Designing a minibinder against a bacterial undecaprenyl-diphosphate synthase

A tryptophan stood out at this site on bacterial ditrans,polycis-undecaprenyl-diphosphate synthase, touched by both a helix and a strand of our 64-residue starting binder. All structures and binding effects here were inferred by computation, not observed.

Target: MGIKFLTLYTFSTENWNRPTDEIAALMSLLIDSVEEETFMKNNISFRIIGDIEKLPASVRERLQQCVSHTANNTGMCLVLALSYSSRWELTDAMKKIAAQVQKGELKPEDIDCDCINRHLSTHFMPDPDLLIRTGGEIRLSNYLLWQSAYSELYFCDTFWPDFRKEEFHKAILDYQQRERRFGKTSEQIS

Starting binder: MSRFRSRADRFAAAALMLLRALQIVTEDGDNERIERKFEKYRRYFERNGIEPDVEVAVTLADDR

That tryptophan was the target's W160. At each step, a script made substitutions in the template, the best binder so far. Substituted residues were always the binder's, and their partners the target's.

1. We began with L19Q/I34L/A61Q/R64E. L19 had touched target S33, I34 target E35, and A61 target G2 and K4; R64 had no steady partner. The variant was expected to weaken the complex. Q19 added a hydrogen bond to the S33 backbone, but Q61 lost K4, and binder D28 released target N42. No single cause stood out.

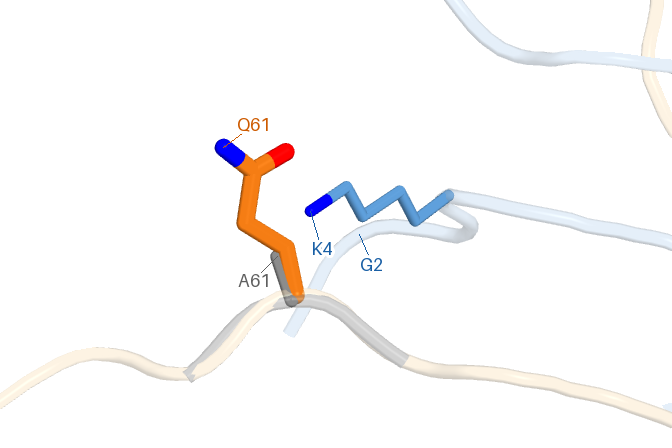
A61Q beside target G2 and K4, with the old side chain gray, the new one orange and target residues blue. Here and below, any dashes link polar atoms that lie close in one sampled model; only those that persist from model to model count as bonds in the text.

2. Next came F11N/E35M. Binder F11 had rested on target M27, and binder E35 had formed a salt bridge with target R164. The predicted call: worse. N11 still reached M27, while M35 had no steady partner. A small amide probably suited that greasy neighborhood less than an aromatic ring did.

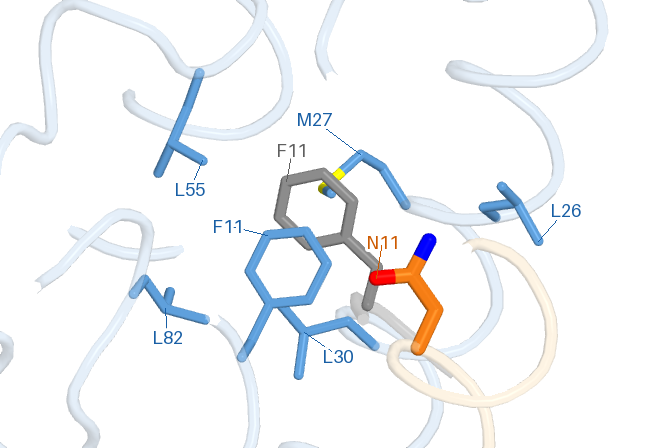
Binder F11N near target L26, M27 and L30.

3. In I24G/E55V/A57L/A61M, I24 had nestled against target F163, R164, K165 and F168. E55 had hydrogen-bonded to target S141, A57 had touched P128 and Y143, and A61 G2 and K4. Against the target, this variant was predicted to perform far worse than the template. The larger nonpolar replacements kept or added packing, but G24 only grazed K165 and V55 lost the S141 bond. Both losses plausibly hurt.

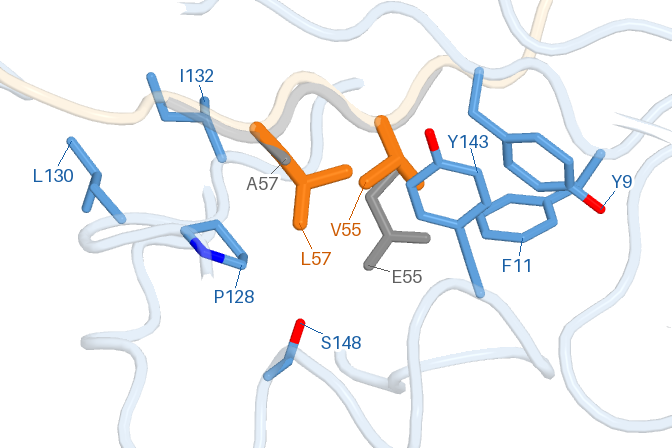
E55V/A57L among target Y9, F11, P128 and Y143.

4. With A15M/E55N, A15 had only brushed target L29, L30 and S33, while E55 had lain against R133 and bonded to S141. This variant was a drop, with weaker predicted binding. M15 packed into the target's helix, and N55 bonded to R133 and the L140 backbone instead of S141. Perhaps these gains could not replace a negative charge beside arginine.

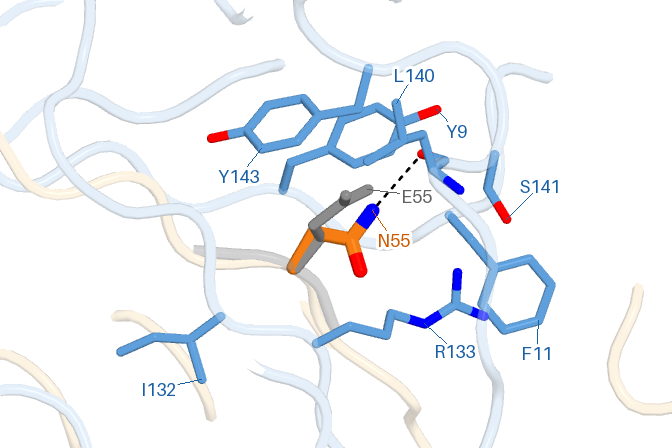
E55N beside target R133, L140 and S141.

5. We turned to A14S/V25L/E35H/A57P. A14 had grazed target T10, L30 and L82, V25 had touched M76, E35 had paired with R164, and A57 had bonded backbone to backbone with T7. The set was expected to weaken the complex. S14 and L25 gained packing and H35 lost its partner, while backbone bonds to target T7 and Y9 disappeared. Proline lacks an amide hydrogen and likely disrupted the strand pairing.

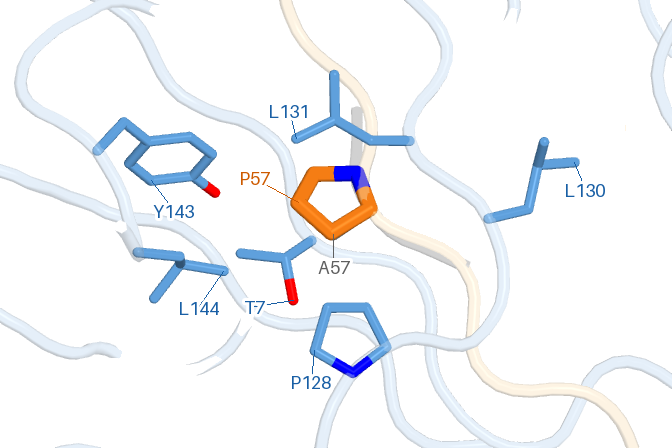
A57P near target T7, P128 and Y143.

6. E35L/D53I replaced acids that had formed salt bridges with target R164 and R133, respectively. The computed call: no real difference. Both bridges vanished, although the I53 backbone bonded to target T10. Neither bridge seemed essential, perhaps because water competes for such charges.

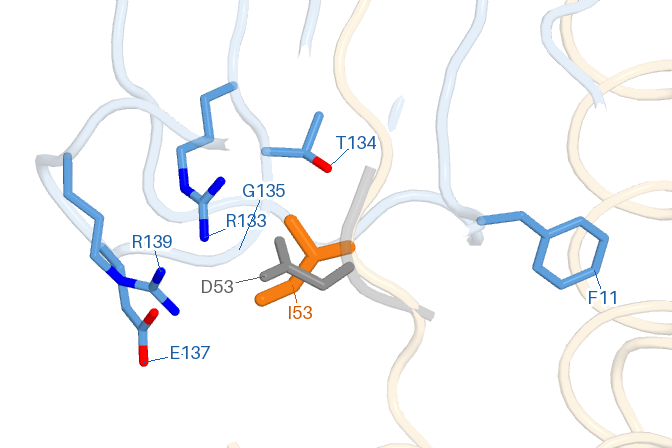
D53I near target R133, T134 and G135.

7. In E35V/Y41F/V56A/L60P, E35 had paired with target R164, Y41 had bonded to D32, V56 had packed against L6, L8 and W160, and L60 had touched I3 and Y175. Predicted performance was on par with the template. The R164 and D32 interactions went, and P60 kept Y175 but lost a backbone bond to D129. A56 gave up its packing yet stayed bonded to target I132, suggesting that backbone mattered more there.

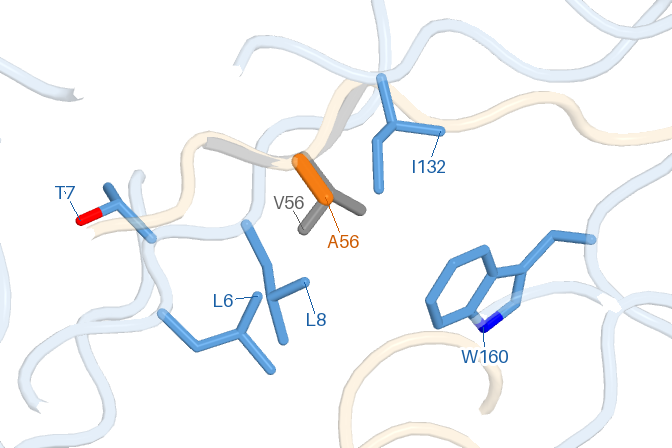
V56A facing target L6, L8, I132 and W160.

8. For A15G/T26I, A15 had skimmed target L29, L30 and S33, and T26 had touched N42. The prediction was no gain, no loss. G15 stayed marginal, while I26 added target T38 and a backbone bond to K165. Losing the bond between binder D28 and target N42 may have offset that.

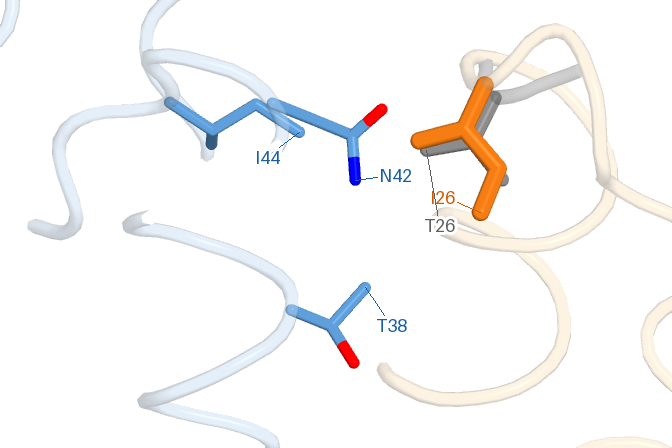
T26I beside target T38, N42 and I44.

9. Then came S6V/M17S/V54I/A57L. S6 had no steady partner; M17 had touched target L8, Y9, T10 and W160, V54 had bonded to T134, and A57 to T7. The complex was expected to stay about as strong. The binder shifted: S17 kept only W160, I54 lost the T134 bonds, and L57 paired with target Y9 instead. The new strand alignment apparently accommodated leucine.

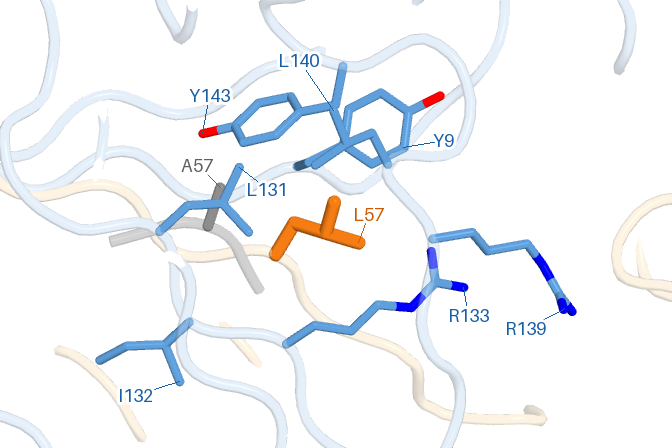
A57L near target Y9, L131 and Y143, with the old binder overlaid on the new pose.

10. In D30K/D53Y, D30 had no steady partner, and D53 had formed its salt bridge with target R133. The predicted call: worse. K30 stayed unengaged, and Y53 merely leaned on R133. Since step 6 had tolerated losing that bridge, tyrosine's bulk or the added positive charge seemed likelier causes.

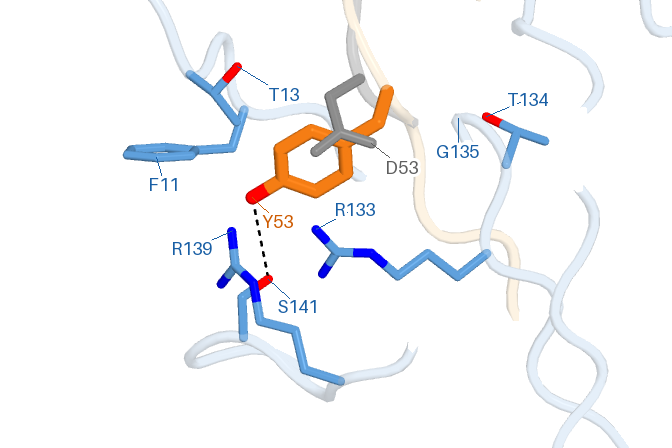
D53Y near target F11, R133 and R139.

11. With R7E/N48R, R7 had touched target N15, while N48 had no steady partner. Against the target, this variant was predicted to outperform the template, and it became the new one. Neither new side chain made a steady contact. Binder R10 gained target W16, and the D53 backbone bonded to target T10, as it also had in weaker variants. The contacts left this gain unexplained.

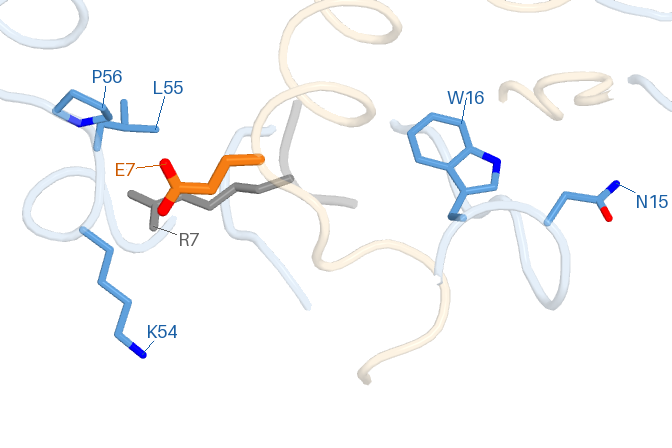
R7E near target N15 and W16.

12. On that template we tried E7L/R20V/E35W/G49Y. E7 and G49 had been unengaged, and E35 had paired with target R164. R20 had packed against W160 and R164 and bonded to the P161 and F163 backbones. The modelled result was no gain, no loss. V20 kept only W160, W35 and Y49 found no partner, and L7 reached target L26. Relief of repulsion from R164 may have balanced the lost bonds.

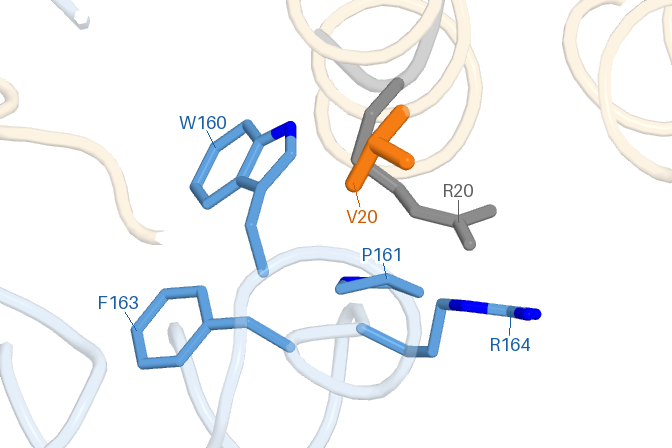
R20V beside target W160, P161, F163 and R164.

13. In D53S/E55R/A57V/A61S, both acids had formed salt bridges with target R133, while A57 and A61 had bonded to the T7 and G2 backbones. The set was expected to weaken the complex. The bridges and those backbone bonds disappeared, along with the pairing to target Y9. R55 still bonded to S141 but put a positive charge beside R133, which probably helped unseat the strand.

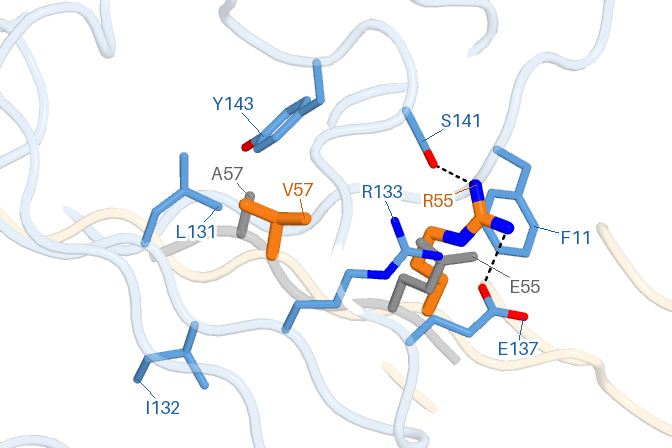
E55R/A57V near target R133, S141 and Y143, with the old binder overlaid on the new pose.

14. For R33L/D53G/V54A/A61M, R33 had paired with target E35 and D53 with R133; V54 and A61 had made backbone bonds to T134 and G2. The computed call: no real difference. L33 and G53 only grazed the target, but A54 and M61 preserved the backbone bonds, and A54 still touched W160. Keeping the strand anchored apparently sufficed.

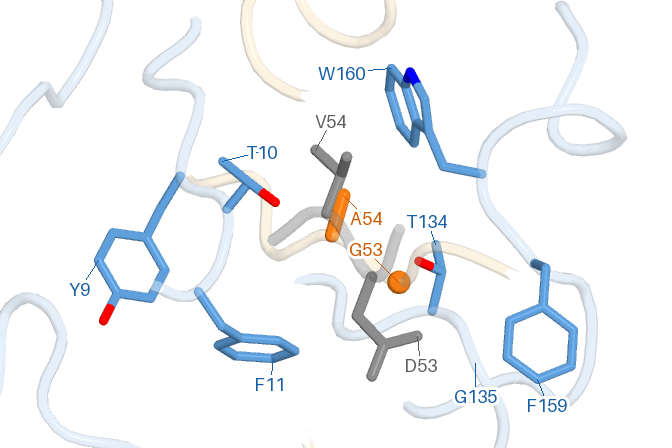
D53G/V54A near target T10, T134 and W160.

15. In A12Y/F45L/G49A/T59E, only T59 had been steadily engaged, pairing with the backbones of target K4 and F5 and touching P126. The variant was predicted to perform on par with the template. Y12 reached target L29, and E59 kept the pairing while adding D127 and P128. Losses elsewhere, including binder R20's bond to target F163, may have cancelled these gains.

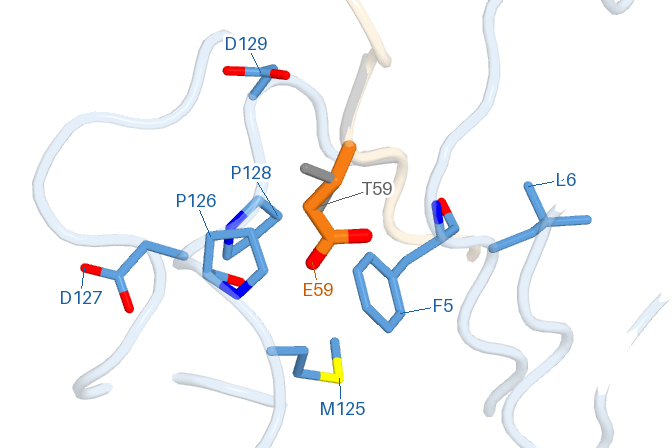
T59E beside target F5, P126, D127 and P128.

16. R20E/E35R swapped charges near target R164: R20 had bonded to the neighboring backbone, and E35 had paired with R164 itself. This variant was a drop, with far weaker predicted binding. E20 kept only W160, R35 had no steady partner, and binder I24 lost target F163. Since uncharged replacements had been tolerated at both positions, the reversed charges were the likely trouble, perhaps through an acid facing backbone carbonyls.

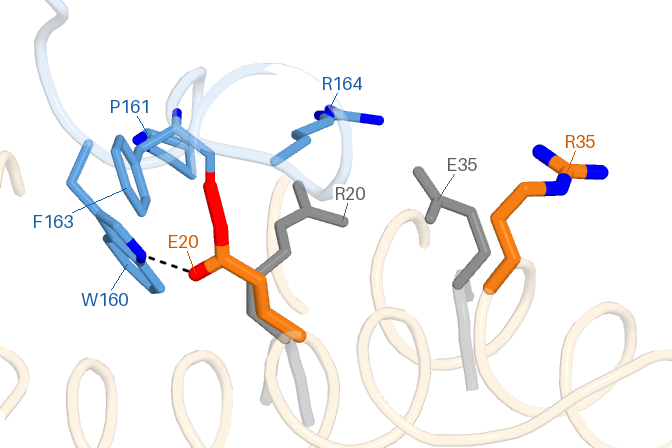
R20E/E35R near target W160, P161, F163 and R164.

17. With A13N/I24L/Y41L/R48L, A13 had grazed target T10, I24 had packed against F163, R164 and F168, Y41 had bonded to L29 and S33, and R48 had been unengaged. Binding was expected to remain about the same. N13 bonded to T10, while L41 lost tyrosine's hydrogen bonds. L24 kept its predecessor's partners and added W160 and K165, so leucine seemed an adequate filler.

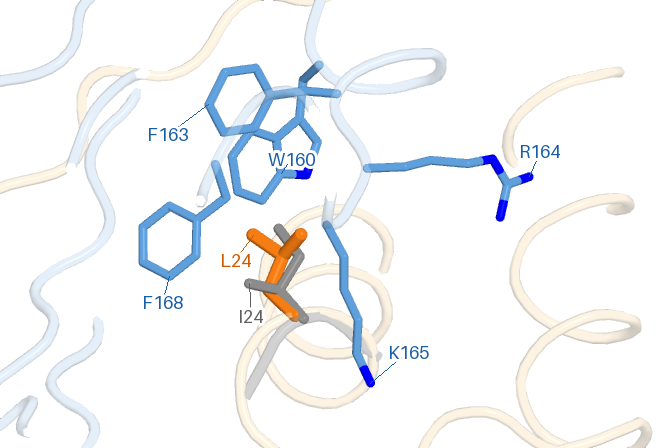
I24L among target W160, F163, K165 and F168.

18. In F4Y/A14V/P52V/T59V, F4 had brushed target T10 and S12, A14 had touched L30, P52 had grazed W160 and P161, and T59 had paired with K4 and F5. The predicted call: better, giving a new template. Y4 bonded to T10, and V14 packed against target F11, L30, L80 and L82. V52, with the amide hydrogen that proline lacks, bonded to the W160 backbone, while strand-friendly V59 kept its pairing. Any of these could have contributed.

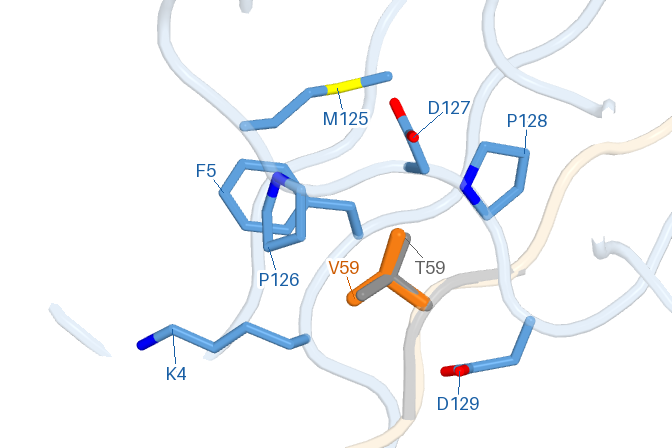
T59V beside target K4, F5 and P126.

The best design carried F4Y/R7E/A14V/N48R/P52V/T59V, from steps 11 and 18. It was predicted to bind far better than the start, with a confidently modelled interface.

Final binder: MSRYRSEADRFAAVALMLLRALQIVTEDGDNERIERKFEKYRRYFERRGIEVDVEVAVVLADDR

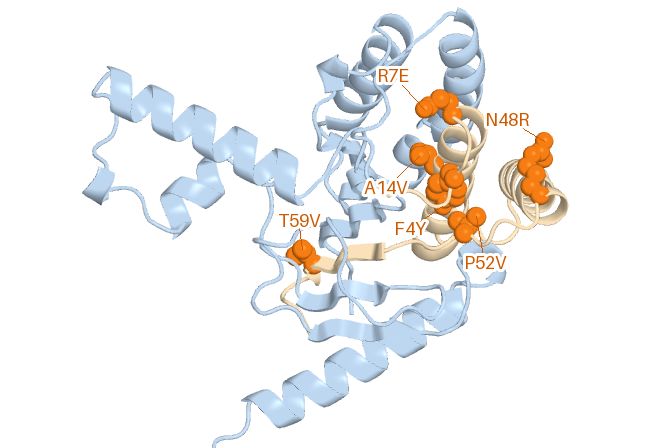
The final complex, with the target pale blue, the binder pale orange and side chains differing from the start as orange spheres.

So what did this target want? The predictions favored a binder whose residues 52 to 61 laid their backbone along the target's, with an alanine at 57 and a glutamate at 55 beside target R133 and S141. Every variant that replaced that glutamate fared worse, though always with other substitutions present. On the binder's first helix, they favored isoleucine or leucine at 24 against target F163 and F168, and probably an aromatic at 11 and a valine at 14 against the target's nonpolar surface. Tyrosine at 4 and valines at 52 and 59 belonged to the best combination, while the salt bridges from 35 and 53 looked optional. The predictions argued against sets containing glycine at 24, proline at 57 or arginine at 55, and against reversing the charges at 20 and 35 together.